# Editing a minibinder against sulfurtransferase TusA

The target is TusA, a small sulfur-carrier protein, here from Rhodobacterales.

Target sequence: MEPTLTIDARGLLCPLPVLKLQKRIKSLAAGNVLELIADDPAAVIDVPHYCNESGNELVKTEERETSTAYFVRKIA

The site combines loop residues L13, C14 and P15 with two helical stretches, one bearing L16 and L19, the other running from P41 to E53. It is largely hydrophobic, with charged residues such as K20, K23, D46 and E53 mixed in.

Starting binder, 70 residues in three helices: NRRKLFAALFALDDDFEMDEEFAEKMEKRADYIESRLPTLATTTSTTTITKIRTSIRKLKRIIRRYKKGD

Folding the sequences together gives this model.
Amino acid sequence: MEPTLTIDARGLLCPLPVLKLQKRIKSLAAGNVLELIADDPAAVIDVPHYCNESGNELVKTEERETSTAYFVRKIA
Amino acid sequence: NRRKLFAALFALDDDFEMDEEFAEKMEKRADYIESRLPTLATTTSTTTITKIRTSIRKLKRIIRRYKKGD
């Protein structure tokens, strides 16, 4: 999957990765996918919660060696 | 370590500016994550829970300083 925008949020602690995501996704067009890369353990809870609240879609997650990539599609 | 967290915040945007709305959002999300820690602890290591709790504490301290005008 090729995202429109990639945010590298490694080293950031909750809730900063999702707040970064929230600010940047505002500039994307509907249907665009944003990739958020985070190593904050709380992101596994925070990202799905954000998607449920915002109406944006968590399309998939990819586990990586020291981080996780969350792919969020702009819907709302 | 404050410098590291501070630098990470500025990596968001050059024109990022802490304001009351942003501080409120940060605090609300930190409270949400904190409320979920007991559930997360049933499937997550104590080390990871401690890291999350420490992260939340640091963030709340930053928000508190902002609200006081520091």

All structures and outcomes here are computed, with a predicted interface deciding each comparison in place of an experiment. Each trial edits the best design so far, the incumbent. Residues belong to the binder unless marked as the target's.

## Trial 1: I33->R and T48->F

In helix 2, I33 lies against target C14, I45 and D46, while T48 in helix 3 meets target P41. What happens with arginine and phenylalanine in their places?

The pair scores below the starting design and is dropped. No reliable binding geometry emerges, so contacts cannot show which edit is responsible.

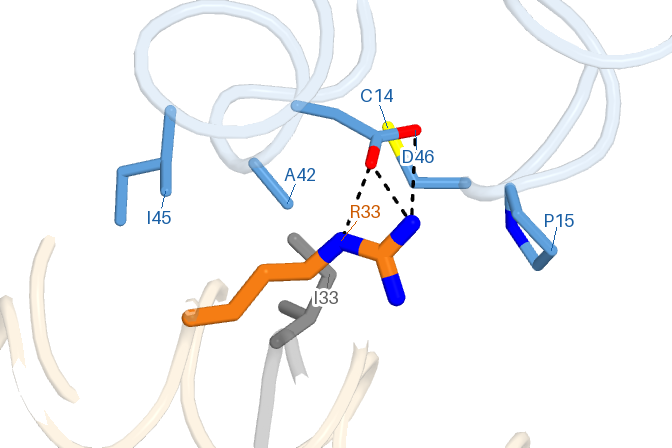
I33->R near target C14, I45 and D46, with the old side chain gray, the new one orange and target residues blue. Here and below, any dashes link polar atoms that lie close in one sampled model; the discussion ignores those that don't recur across predictions.

## Trial 2: S55->N

S55 in helix 3 hydrogen-bonds to the backbone of target C14. How does asparagine compare?

It scores far above serine and enters the incumbent. N55 keeps the bond and adds contact with target P15, while T48 reaches target L13 and I56 reaches target P15. The longer polar side chain probably seats helix 3 better against this loop.

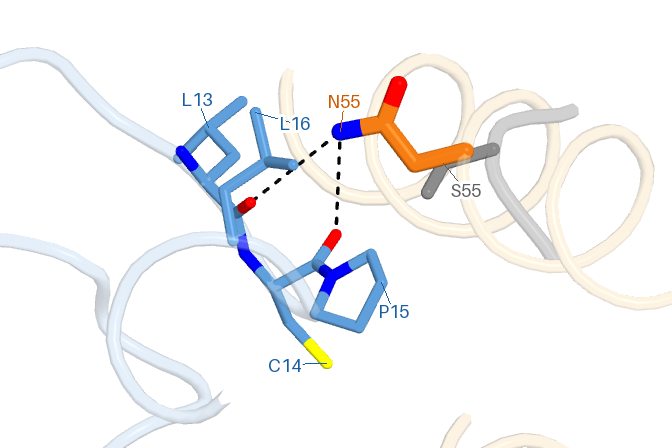
S55->N beside target L13, C14 and P15, with the old binder laid onto the new pose.

## Trial 3: E27->I, R29->L and Y32->L

Along helix 2, E27 has no lasting partner, R29 touches target V18 and H49 and pairs with target D46, and Y32 rests on target H49. What do three aliphatic replacements do?

The score holds level, and the incumbent stays. I27 remains unengaged, L29 touches target D46 and H49, and L32 touches target I45 and H49. A new salt bridge from K28 to target E53 may help offset the lost one.

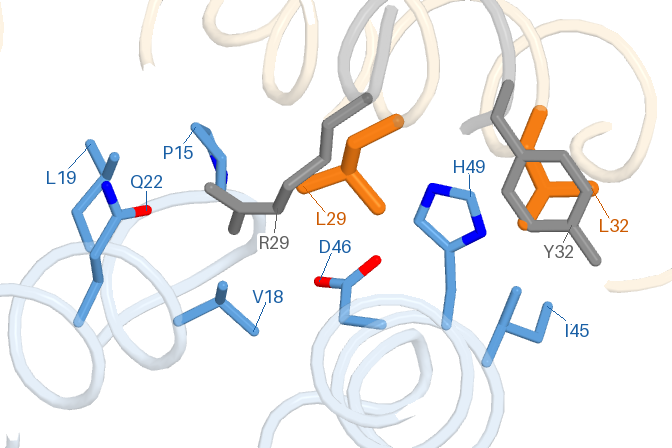
R29->L and Y32->L near target V18, I45, D46 and H49.

## Trial 4: M26->I, Y32->K and N55->R

M26 in helix 2 contacts target L19, Y32 contacts target H49, and N55 holds target C14 and P15. How does replacing all three fare?

The set is computed to be unfavorable. In a shifted pose, I26 meets target P15 and L16, K32 pairs with target E53, and R55 pairs with target D40. The new salt bridges may not repay the lost bond to target C14, though no edit is isolated.

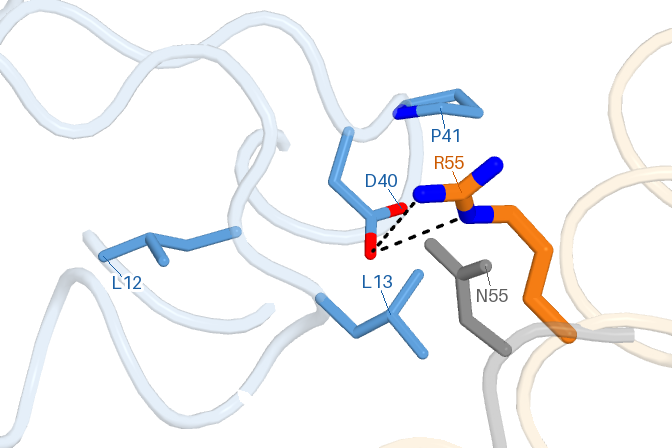
N55->R near target L13 and D40, with the old binder laid onto the new pose.

## Trial 5: T44->Y

Loop residue T44 sits against target P41. What does an aromatic ring do here?

Tyrosine scores below the incumbent. It still touches target P41, but T48 loses target L13, suggesting that the rigid ring disturbs the neighboring fit.

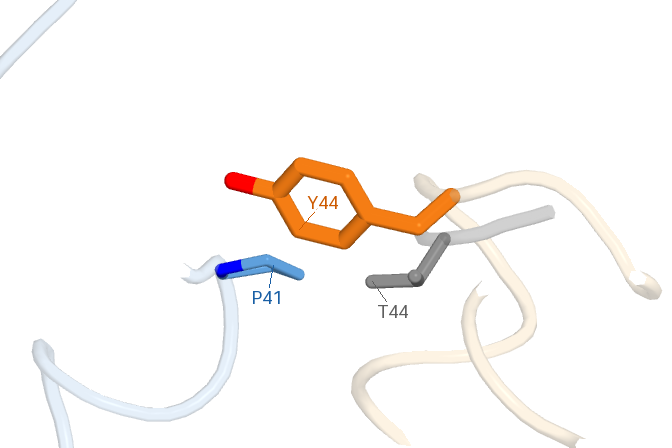
T44->Y beside target P41.

## Trial 6: F10->L

F10 in helix 1 leans on target L16. Does a smaller hydrophobic residue change the result?

The edit is computed to be neutral and is not kept. L10 only grazes target L16 and L19, and D13 loses its salt bridge to target K23. Neither original contact seems decisive in this pose.

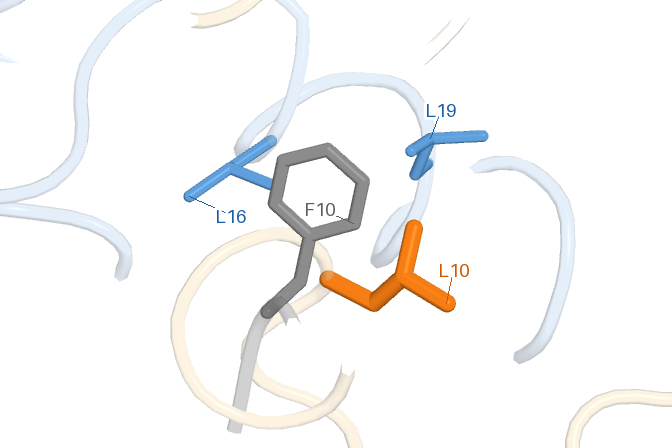
F10->L near target L16 and L19.

## Trial 7: A11->G

A11 lies in a loop, without a steady target contact. What follows from removing its methyl group?

Glycine scores about even with the incumbent, which stays. G11 is also unengaged, which probably explains the tolerance, although I56 slips off target P15.

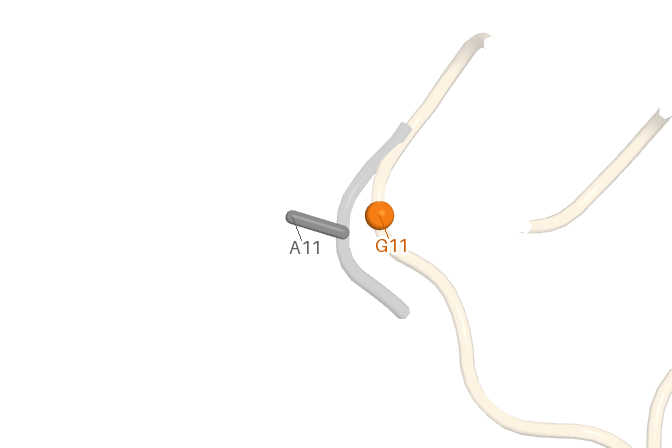
A11->G, with no target residue close enough to draw.

## Trial 8: F22->N

F22 in helix 2 covers target L19 and Q22. How does a small polar residue compare?

The score hardly moves, and F22 stays. N22 just brushes target Q22 and K26. New contacts, from D15 to target K23 and from K25 to target E53, may compensate for the missing ring.

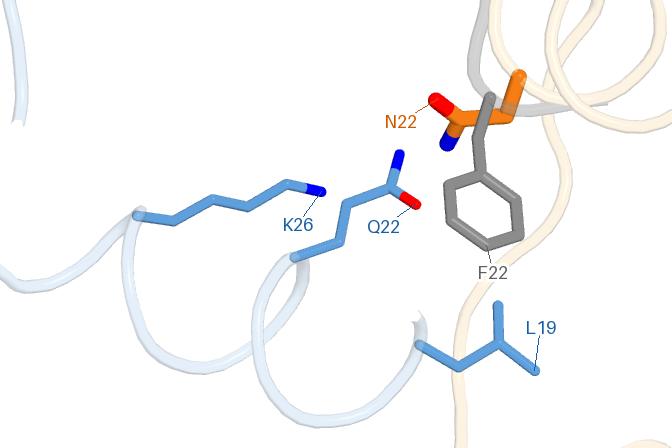
F22->N near target L19, Q22 and K26.

## Trial 9: I33->R

I33 still contacts target C14, I45 and D46. What does arginine do on its own?

It scores level with the incumbent and is not adopted. R33 keeps those contacts, adds target A42 and forms a salt bridge with target D46 as R29 loses its own, apparently an even trade. This casts suspicion on T48->F in trial 1, although that design lacked N55.

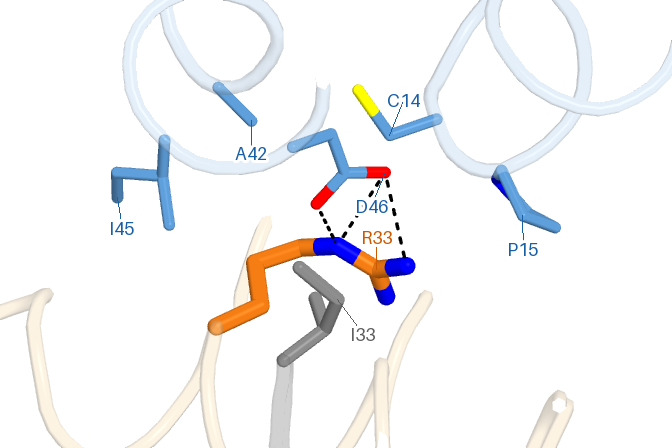
I33->R among target C14, A42, I45 and D46.

## Trial 10: L12->V

The binder's loop residue L12 has no consistent partner. Does shortening it matter?

Valine is computed to be neutral and is set aside. It finds no partner either. Nearby, D13 loses its salt bridge to target K23 while D14 gains one to target K20, suggesting that the loop has several comparable arrangements.

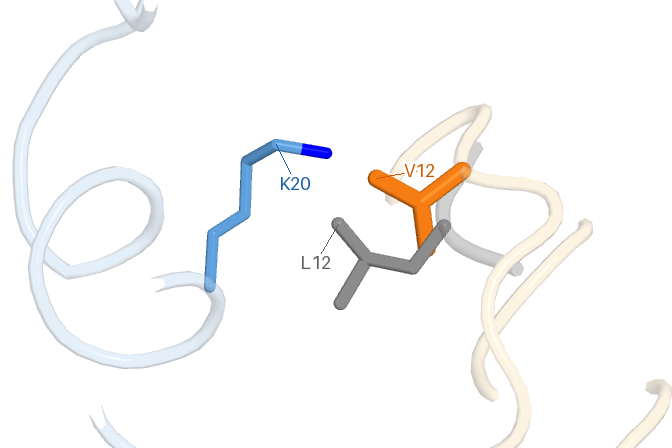
L12->V near target K20.

## Trial 11: K25->I, L40->K and I52->V

In helix 2, K25 grazes target E53 and L40 rests on target P41 and A42. I52 in helix 3 meets target L13 and C14. How do these edits fare together?

They score below the incumbent. I25 skims target Q22 and V52 keeps both partners, but K40 makes no steady contact. Trading hydrophobic packing for a charge at position 40 is a plausible cause, though it is not tested alone.

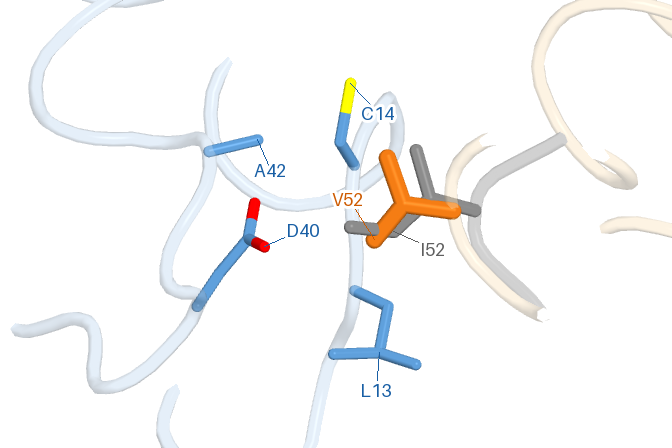
I52->V near target L13, C14 and A42.

## Trial 12: K28->R and I56->K

K28 in helix 2 lightly touches target E53, and I56 in helix 3 lies on target P15. What do arginine and lysine bring?

The combination is computed to be unfavorable. R28 stays marginal, K56 has no stable partner, and D13 loses its bridge to target K23. Other variants lose the I56 contact without penalty, so added charge may matter more than lost packing.

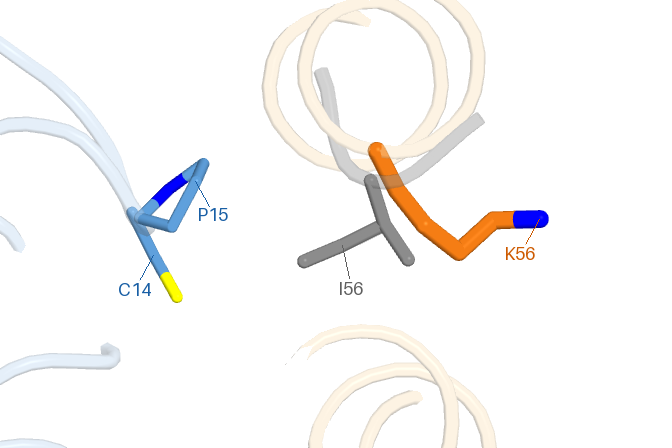
I56->K near target C14 and P15.

## Trial 13: R29->Y

R29 touches target V18 and H49 and forms a salt bridge with target D46. How does tyrosine compare?

It scores below arginine. Y29 contacts target P15 and V18 and hydrogen-bonds to target D46, while R36 loses target I45. Leucine also gave up the salt bridge within the neutral set of trial 3, so the ring's bulk may be part of the cost.

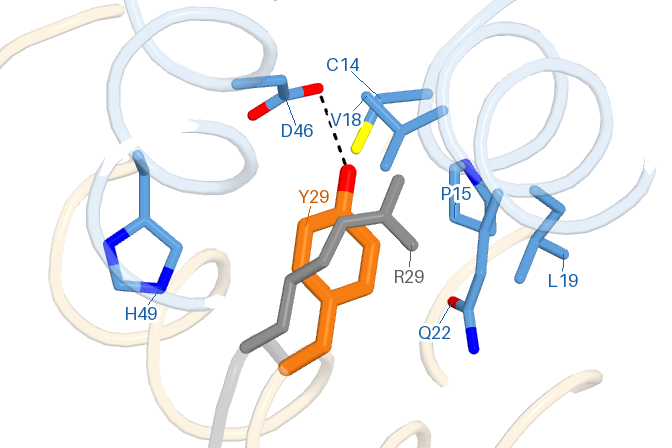
R29->Y among target P15, V18, D46 and H49.

## Trial 14: L40->V and I52->L

L40 contacts target P41 and A42, and I52 contacts target L13 and C14. Does reshaping these hydrophobic residues matter?

The design roughly ties with the incumbent, which stays. Both positions keep their partners, and L52 adds target A42. This patch seems to accept several aliphatic shapes.

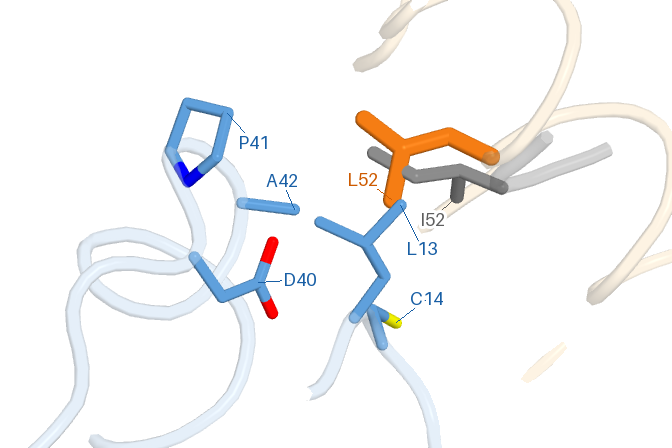
I52->L near target L13, C14 and A42.

## Trial 15: F16->M and L59->V

Loop residue F16 scarcely reaches target K23, while L59 in helix 3 sits on target P15. What comes of methionine and valine here?

The pair scores far above the incumbent and replaces it. The pose shifts, with M16 against target K20 and V59 against target L13. D13 moves its salt bridge from target K23 to target K20, D15 gains a backbone hydrogen bond to target K23, and F22 reaches target L16. The gain probably reflects this broad reseating, and neither edit can claim it alone.

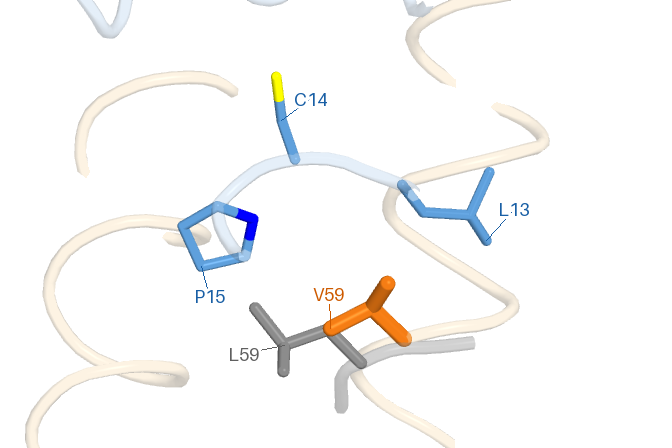
L59->V near target L13, C14 and P15, with the old binder laid onto the new pose.

## Trial 16: F10->L, E17->H and T44->M

F10 touches target L16, while loop residues E17 and T44 have no steady partners in this pose. What is the effect of changing all three?

The set is computed to be favorable and is carried forward. L10 keeps target L16, H17 stays unengaged, and M44 brushes target V44. R29 regains target V18, while L40 and T48 each lose a contact. These small changes do not clearly explain the gain.

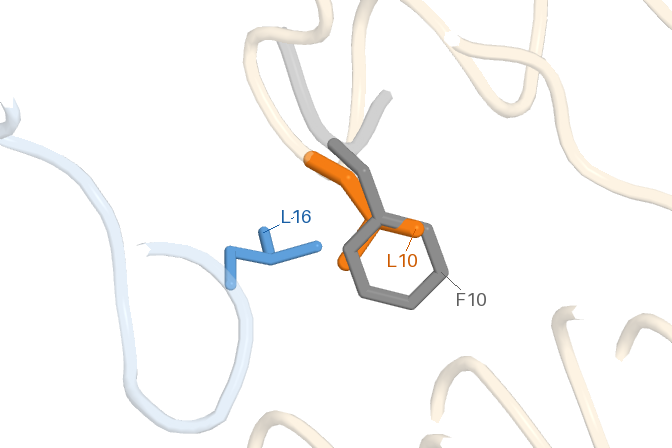
F10->L beside target L16.

## Trial 17: E21->D

E21 in helix 2 makes no lasting target contact. What does a shorter acid do?

The score is essentially unchanged, and E21 stays. D21 keeps the charge and is equally unengaged, so the interface probably registers little difference.

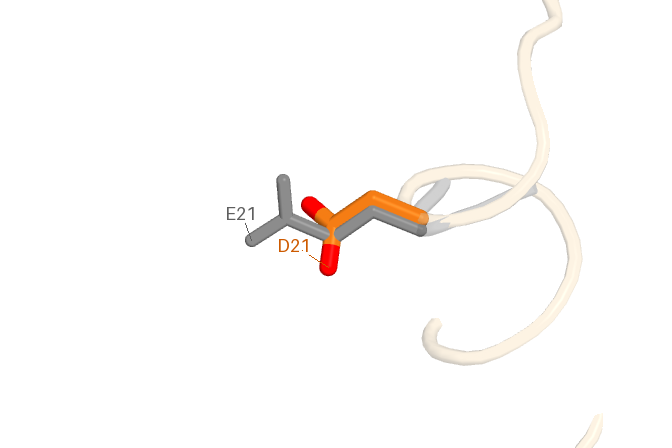
E21->D, with no target residue close enough to draw.

## Trial 18: Y32->L

Y32 now spans target I45 and H49. How does leucine fare as a single edit?

It scores below the incumbent. L32 retains only target H49, K25 and R29 lose target L19, and I33 loses target A42. The ring may steady helix 2 in this pose, whereas the neutral result of trial 3 involved an earlier pose and accompanying edits.

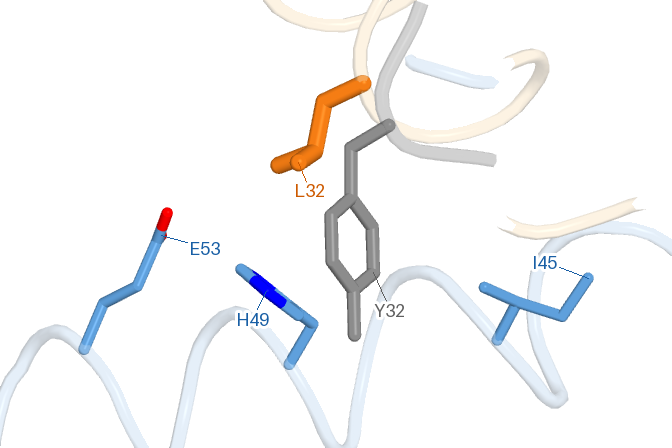
Y32->L near target I45, H49 and E53.

## Trial 19: L37->N

L37 in helix 2 makes only glancing contact with target I45. What happens when it becomes polar?

The edit is computed to be strongly unfavorable and is dropped. N37 has no steady partner, the pose shifts, and L12, D13 and D15 lose their contacts with target L16, K20 and K23. Leucine may support the binder's own helix packing, a role that polar asparagine, a poor helix former, would fill badly.

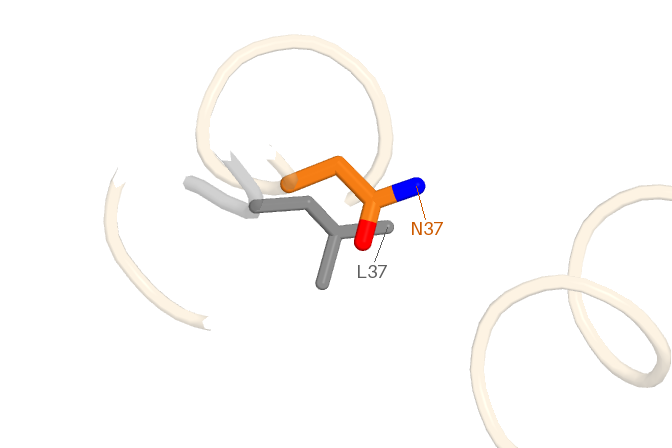
L37->N with the old binder laid onto the new pose and no target residue close enough to draw.

## The final design and what the target asks for

The best design comes from trial 16 and scores far above the start, with a confidently predicted interface. It carries F10->L, F16->M, E17->H, T44->M, S55->N and L59->V.

Final sequence: NRRKLFAALLALDDDMHMDEEFAEKMEKRADYIESRLPTLATTMSTTTITKIRTNIRKVKRIIRRYKKGD

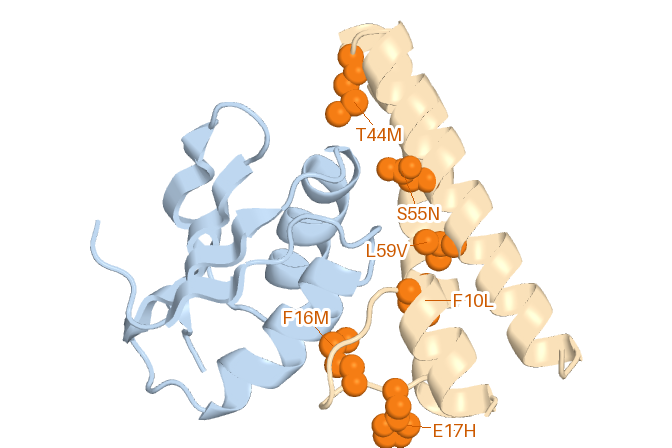
The final complex, with the target pale blue, the binder pale orange and side chains that differ from the start as orange spheres.

On helix 3, the predictions favor asparagine at 55, the one large gain traced to a single edit. In the final pose it touches target L13 and hydrogen-bonds to target D40 instead of target C14. Aliphatic residues flank it, with I52 on target P41 and A42 and V59 on target L13.

On helix 2, they favor arginine at 29, pairing with target D46 and E53, and tyrosine at 32 across target I45 and H49. Hydrophobic I33 and L40 also cover target I45, while F22 and M26 surround target L16, although positions 22 and 33 tolerate polar replacements in an earlier pose.

Nearer the binder's N-terminus, the favored design places L10 and L12 on target L16, D13 and D15 against target K20 and K23, and flexible, hydrophobic M16 on target L19 and K20. The benefit of M16 is seen only together with V59.

The predictions argue against tyrosine at 29 or 44, leucine at 32 in the final pose, and especially asparagine at 37, despite that position's slight target contact. Less certainly, because these edits came in groups, they also discourage phenylalanine at 48 and positive charges at 40, 55 and 56.